Client: Which surface does this minibinder cover on its target, a DUF3168 domain-containing protein from Hyphomicrobiales?
The target sequence is: MAGAEYELQKAMDTVLKADAALAGLVAGRIYDRVPPSAKYPYIQIGEGNAVSDRMDCLRSWTVYASIHVWSIDVGFGEAKRIMGAVDDCLDGAALQLETLRLIFCISYKSQVFRDADGLTSHGIVEFRAVIEKRTA
The starting binder is: SFLEEIKKDPELRPFLKYLIFILERLEELDEEEPSEKEIEKVKKNIRIIIKAAKRNLGEKKFDEKKLKNFERLLIENGYEDFIEVVEEGYNSN

The predicted pose of the binder on its target:
């Protein structure tokens, strides 16, 4: 069920908002839904997807999630610093989920692009997590 | 395939959710010409996954014999360059 995706995103949001390095870089601008007047730089928690476990009957999920970084600084330096801080804070982190149990969470890909407007840097850090139901 | 053999082994089943992801990351490297940055990222991922396996399963279930069996599998499939990070993950606190 879609609960694993929701619980992961909520735990990521909590950890990102509590991180001191990110507080210095984005000043709490961490969004699920980016407000129309959002100031740069900011982090957007992207929609993820959950796929059932590759093994039958384990009642676990592989959850893919992405964290997006948006910056208008000259060059990619600011976006890359924020992406690095996101990675440092989430990669291998023992995230506390509401009802489920995190087995592990890793980042496996990161990219930065210049948007079509020629001004905006768009960074993406992609995560893969394995989540299961807690045993009774 | 060796993945399917692991899936069928009841003694390896507790590891399977970890081993599958390690093998998946390694196979993704084979599908592209990997840069040094990509190789180092996969090494970091393996370290994390092995550490999680030991923490969650404990040394009784994920003992050194099982670790060496996985390392042999890596060598047989041409992944000997990743043995060091597997051992680093296992020996980390």

Consultant: Its second and third helices lie across the target's strands. Hydrophobic I103, F104 and I106 sit in the middle, with charged D87, D91, R101, R128 and E132 around them. All structures and binding effects here are computed, with no experimental test behind them. Edited residues are the binder's, and their partners are the target's. Each variant is compared with the parent, the best design so far.

Client: Binder N56, in helix 3, only grazes target R101 and I103. Is N56E likely to reinforce the interaction?

Consultant: Yes, likely reinforced, and this becomes the parent. E56 forms a salt bridge with R101 and rests against I103. The charge pairing apparently outweighs having the target's acidic E132 nearby.

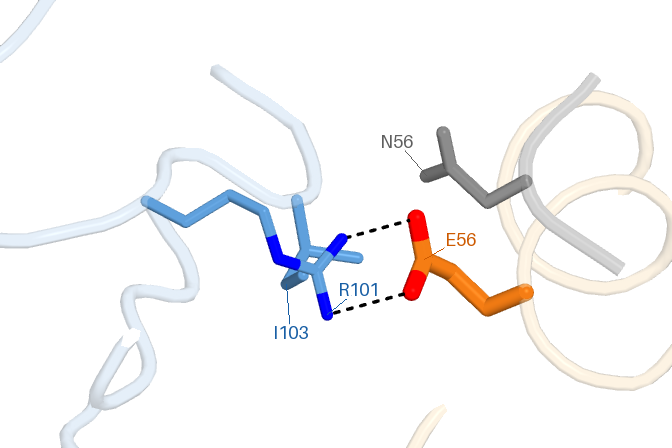
N56E beside target R101 and I103, with the old side chain gray, the new one orange and target residues blue. Throughout, dashed lines are the polar contacts of just the one model drawn; some don't hold up in repeat predictions, and the text doesn't count them.

Client: In helix 3, K44 pairs with D91, N45 touches I106 and hydrogen-bonds to the S107 backbone, and I49 meets F104. Is K44R+N45W+I49L expected to enhance or reduce affinity?

Consultant: Expected to reduce it greatly. No reliable bound arrangement emerges, so the new contacts are unknown. Tryptophan may be too bulky there, but the edits cannot be separated.

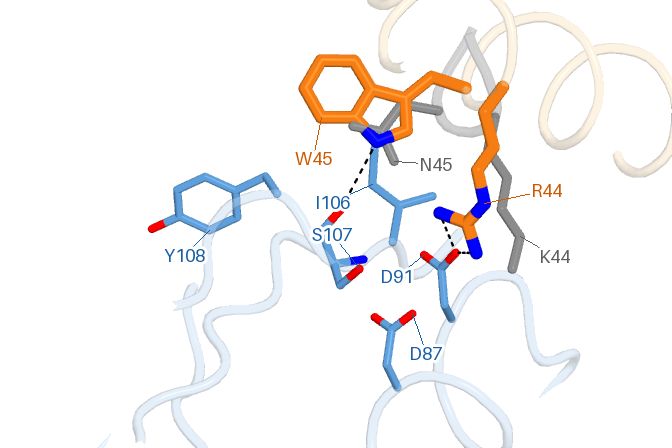
N45W and K44R with target D87, D91, I106, S107 and Y108.

Client: In helix 2, P14 has no lasting contact and E24 pairs with R128, while N45 sits as before. Would binding suffer with P14K+E24L+N45H?

Consultant: No, predicted binding improves, and all three edits carry forward. K14 forms a salt bridge with E132, L24 leans on R128, and H45 hydrogen-bonds to D91 while touching I106. Engaging these acidic residues plausibly helps, though no edit earns individual credit.

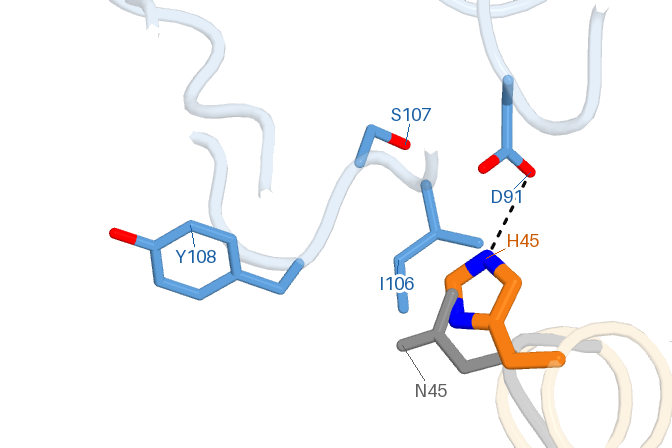
N45H with target D91, I106, S107 and Y108.

Client: Along helix 2, K17 bonds to D53 and S60, L24 touches R128, and E28 pairs with R128. What is the net effect of K17I+L24M+E28M?

Consultant: A predicted net loss, so the parent stays. I17 lies against D53, M24 against R128 and M28 against Y108. Nonpolar contacts probably fail to repay the lost salt bridges.

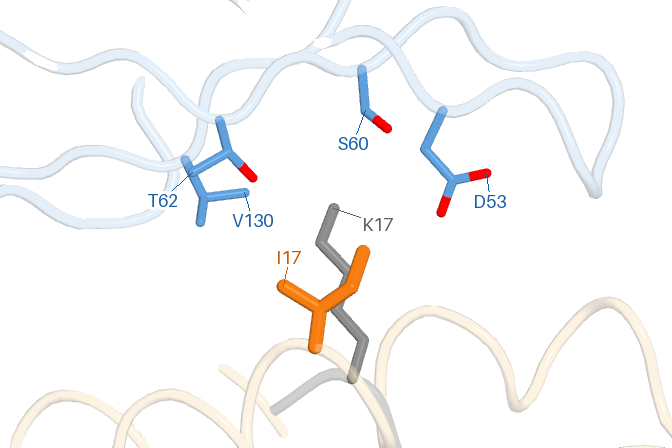
K17I with target D53, S60, T62 and V130.

Client: K41, in helix 3, bonds to D87 and S107, H45 to D91, and E56 to R101. Is K41H+H45Q+E56S better, worse or a tie?

Consultant: Far worse in the predictions. Q45 keeps a hydrogen bond to D91 and S56 finds E132, but H41 hardly reaches the target. Losing the salt bridges to D87 and R101 is the likely cost.

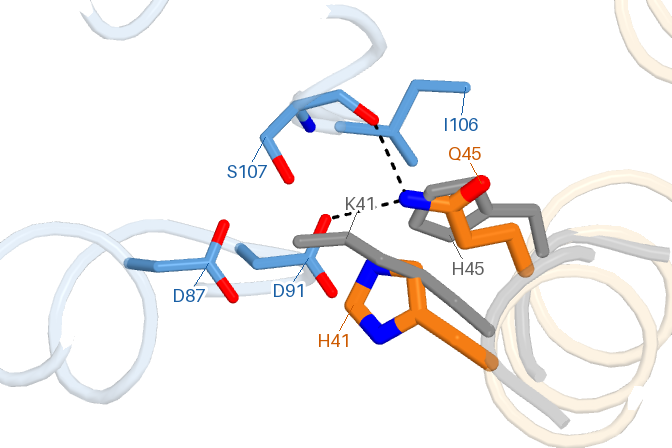
H45Q and K41H with target D87, D91, I106 and S107.

Client: K14 pairs with E132, Y18 in helix 2 covers I103 and F104, L24 touches R128, and A52 in helix 3 skims I103 and F104. Does binding go down after K14Y+Y18K+L24R+A52W?

Consultant: Yes, predicted binding drops sharply. Y14 hydrogen-bonds to E132, K18 pairs with D53 and E132, and W52 meets I103. However, R24 puts positive charge beside R128, and the aromatic cover at position 18 is gone. Either could hurt, as could the tryptophan's bulk.

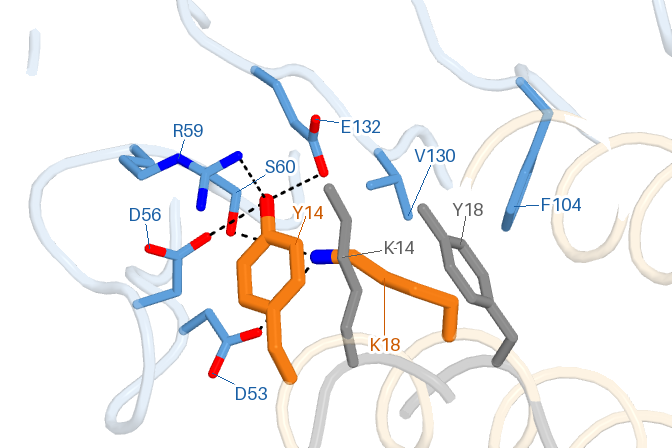
K14Y and Y18K with target D53, D56, R59, S60, F104, V130 and E132.

Client: K44 bonds to both the side chain and backbone of D91. Is K44R alone likely to reinforce the interaction?

Consultant: No, likely left as is, and K44 stays. Arginine keeps the salt bridge without the backbone bond, suggesting that either positive side chain serves.

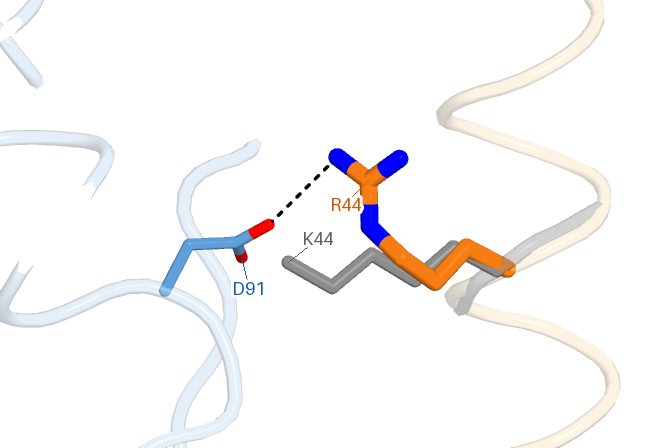
K44R beside target D91.

Client: R13, in helix 2, just brushes target M55. Is R13L expected to enhance or reduce affinity?

Consultant: Expected to do neither, so it is not adopted. L13 settles against L58, while binder Y18 trades its F104 contact for a hydrogen bond to E132. These changes may balance out.

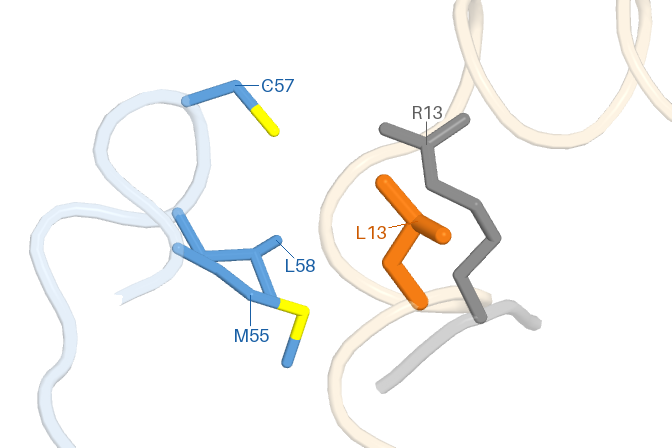
R13L with target M55, C57 and L58.

Client: K17 has its salt bridge to D53 and hydrogen bond to S60. Would binding suffer with K17N?

Consultant: No, it is predicted to hold steady, and the parent is unchanged. N17 only grazes D53 and M55, so the lysine's bonds seem dispensable.

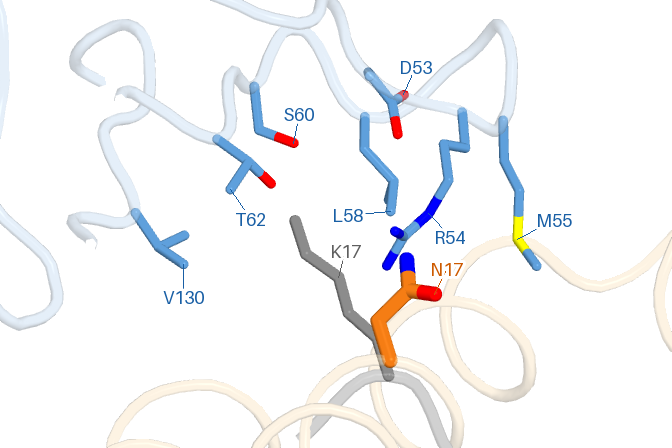
K17N with target D53, R54, M55, L58, S60, T62 and V130.

Client: R25, in helix 2, lies on I106 and Y108, and I48, in helix 3, on I106. K44 pairs with D91 and E56 with R101. What is the net effect of R25F+K44R+I48L+E56N?

Consultant: A large predicted loss. R44 keeps its salt bridge, but F25, L48 and N56 make only glancing contact, and binder E28 loses R128. Undoing the helpful N56E probably contributes, along with looser packing around I106.

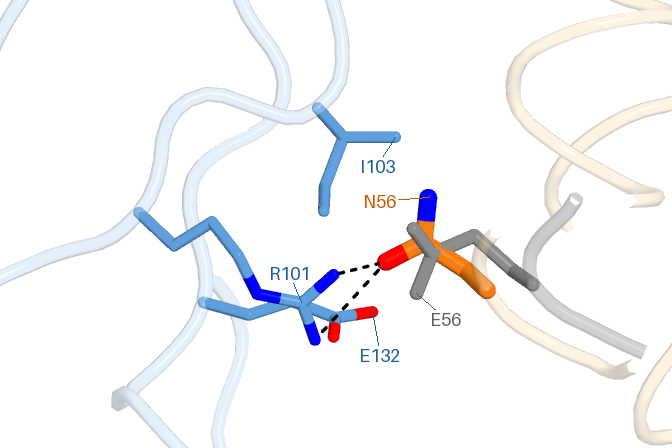
E56N with target R101, I103 and E132.

Client: A52 only skims I103 and F104. Is A52W alone better, worse or a tie?

Consultant: Far worse, as modeled. W52 touches I103 and hydrogen-bonds to its backbone, but binder R55 and E56 lose I103, and binder I48 loses I106. The large ring seems to displace its neighbors, which may also help explain the earlier variant containing it.

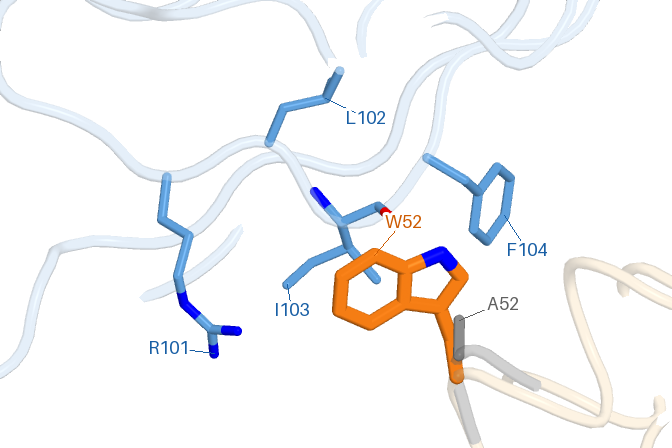
A52W with target R101, L102, I103 and F104.

Client: K17 bonds to D53 and S60, R25 lies on I106 and Y108, and K44 and H45 hold D91. Does binding go down after K17E+R25L+K44R+H45N?

Consultant: Yes, predicted binding falls steeply. E17 lies against M55 and L58, L25 makes little contact, R44 switches to D87, and N45 bonds to the S107 backbone. Releasing D91 and losing the packing of R25 are plausible causes.

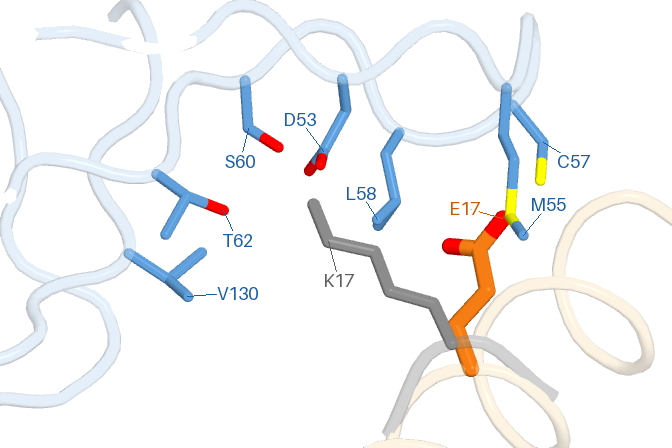
K17E with target D53, M55, C57, L58, S60, T62 and V130.

Client: H45 hydrogen-bonds to D91 and fits against D91 and I106. Is H45V likely to reinforce the interaction?

Consultant: No, likely undermined, and badly. The model gives no dependable complex. Valine is short, branched and unable to hydrogen-bond through its side chain, so this position may need both polarity and a suitable shape.

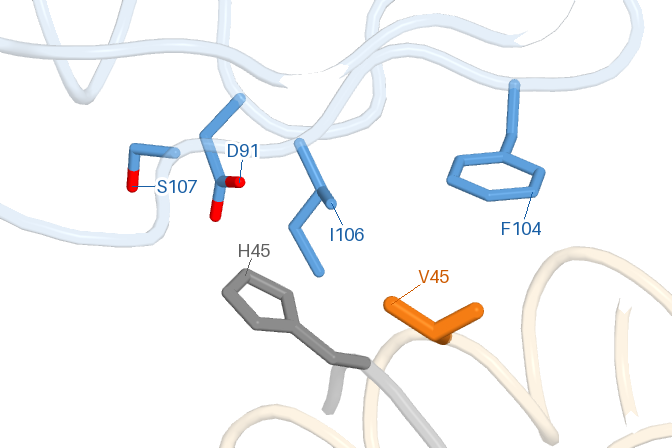
H45V with target D91, F104, I106 and S107.

Client: K14 pairs with E132, Y18 covers I103 and F104, and I48 touches I106. Is K14R+Y18H+I48V expected to enhance or reduce affinity?

Consultant: Expected to reduce it substantially. R14 keeps the salt bridge, but H18 and V48 touch F104 while letting go of I103 and I106. The smaller side chains probably cover this hydrophobic patch less well.

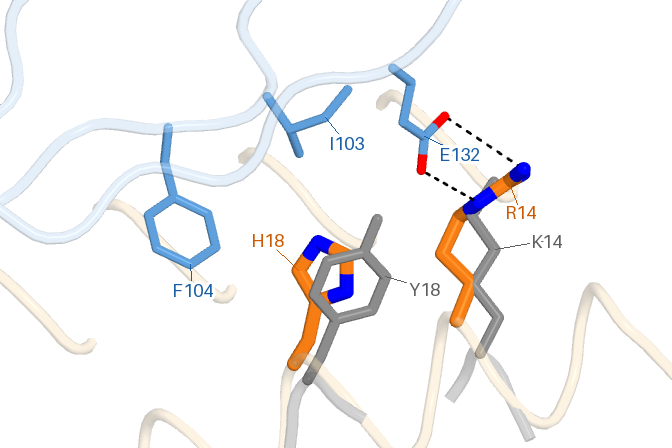
Y18H and K14R with target I103, F104 and E132.

Client: R13 brushes M55, Y18 covers I103 and F104, L24 touches R128, and E56 meets R101 and I103. Would binding suffer with R13K+Y18I+L24F+E56D?

Consultant: Yes, predicted binding suffers heavily. K13 rests on M55, but I18 and F24 scarcely reach the target. The shorter D56 keeps R101 and loses I103. Retaining charge apparently cannot offset thinner packing.

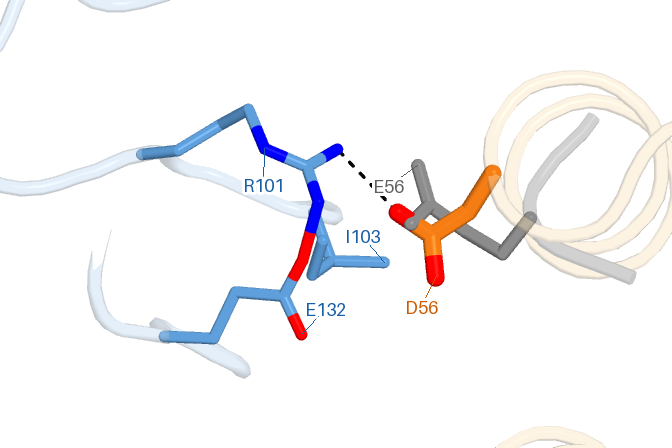
E56D with target R101, I103 and E132.

Client: R13 brushes M55 and K17 bonds to D53 and S60. Also in helix 2, F21 spans T62, F104, R128 and V130, while D30 has no stable partner. What is the net effect of R13L+K17N+F21I+D30E?

Consultant: A predicted net gain, giving a new parent with all four edits. L13 meets L58, N17 touches M55 and hydrogen-bonds to T62, I21 retains F104 and R128, and E30 stays free. Binder K14 adds packing against L58, S60 and E132. The smaller I21 may let the helix settle differently, but it is never tried alone. Since R13L and K17N each tie separately, the gain presumably needs the other edits or the combination.

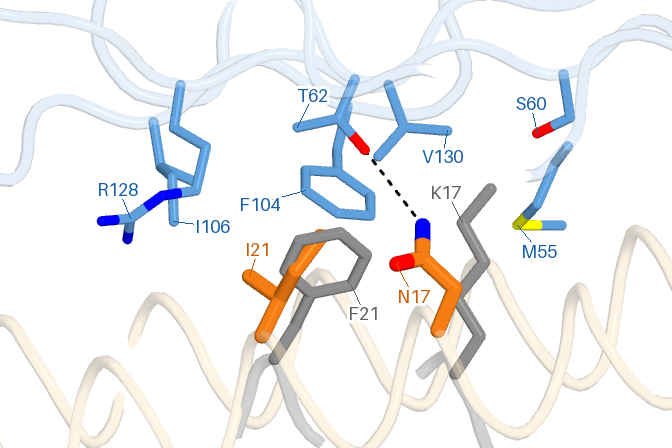
F21I and K17N with target M55, S60, T62, F104, I106, R128 and V130.

Client: Y18 now touches I103 and bonds to E132, R25 lies on I106 and Y108, and E28 pairs with R128. Is Y18V+R25A+E28Q better, worse or a tie?

Consultant: Predicted to be far worse. The binder shifts, V18 meets F104, and A25 and Q28 have no lasting contact. Removing several anchors along helix 2 probably unseats it.

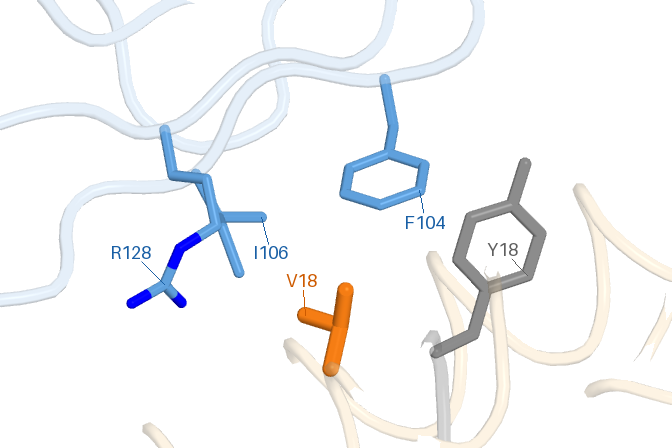
Y18V with target F104, I106 and R128, the old binder laid onto the new pose.

Client: P10, in helix 2, grazes L58. K14 nestles among M55, L58 and S60 and pairs with E132, while I49 meets F104. Does binding go down after P10A+K14F+I49A?

Consultant: Yes, it goes far down in the predictions. The binder moves, F14 lies on L58 and V130, and A10 and A49 make only faint contact. Losing the E132 salt bridge and the F104 packing of I49 likely matters.

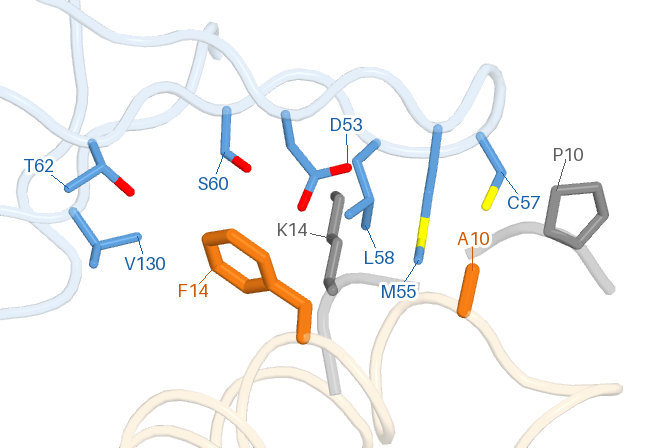
K14F and P10A with target D53, M55, C57, L58, S60, T62 and V130.

Client: L24 now only skims R128. Is L24I likely to reinforce the interaction?

Consultant: No, likely left as is, and L24 stays. Isoleucine is just as distant from R128, so the swap probably changes little.

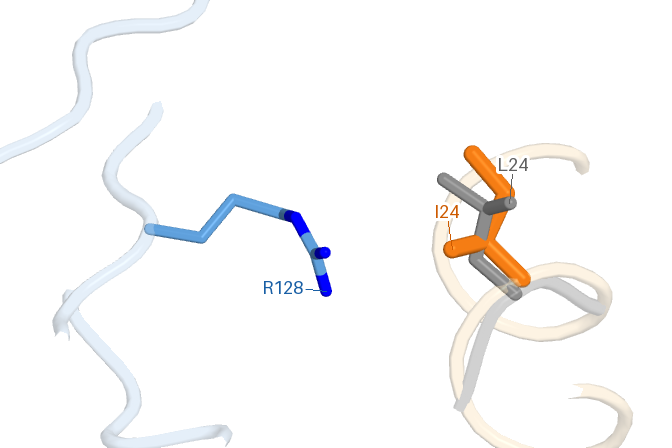
L24I beside target R128.

Client: Which design comes out best, and what does this target want?

Consultant: The best carries R13L+P14K+K17N+F21I+E24L+D30E+N45H+N56E. Its modeled interface is confident, and it is predicted to bind far better than the start.
Its sequence is: SFLEEIKKDPELLKFLNYLIIILLRLEELEEEEPSEKEIEKVKKHIRIIIKAAKRELGEKKFDEKKLKNFERLLIENGYEDFIEVVEEGYNSN

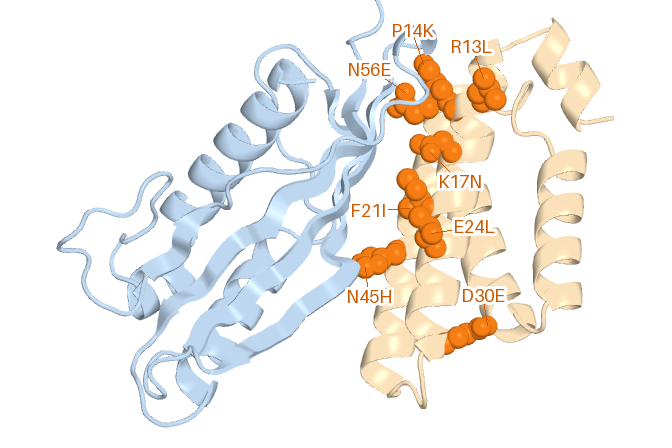
The whole final complex, target pale blue and binder pale orange, with side chains that differ from the start as orange spheres.

Consultant: The predictions favor a covered hydrophobic center ringed by complementary charges. The clearest single-edit evidence supports glutamate at binder position 56 facing target R101, histidine at 45 between target D91 and I106, and a small residue at 52.

Grouped edits give weaker support for the rest. Binder Y18, I21, I49 and the long side chain of R25 cover target I103, F104, I106 and Y108. Positive side chains at binder 14, 41 and 44 meet target E132, D87 and D91, and binder E28 meets target R128. Positions 13, 17, 24 and 44 tolerate the single substitutions tried.

The predictions argue against tryptophan at 52, valine at 45, and combinations that shrink the central side chains or strip away the surrounding salt bridges.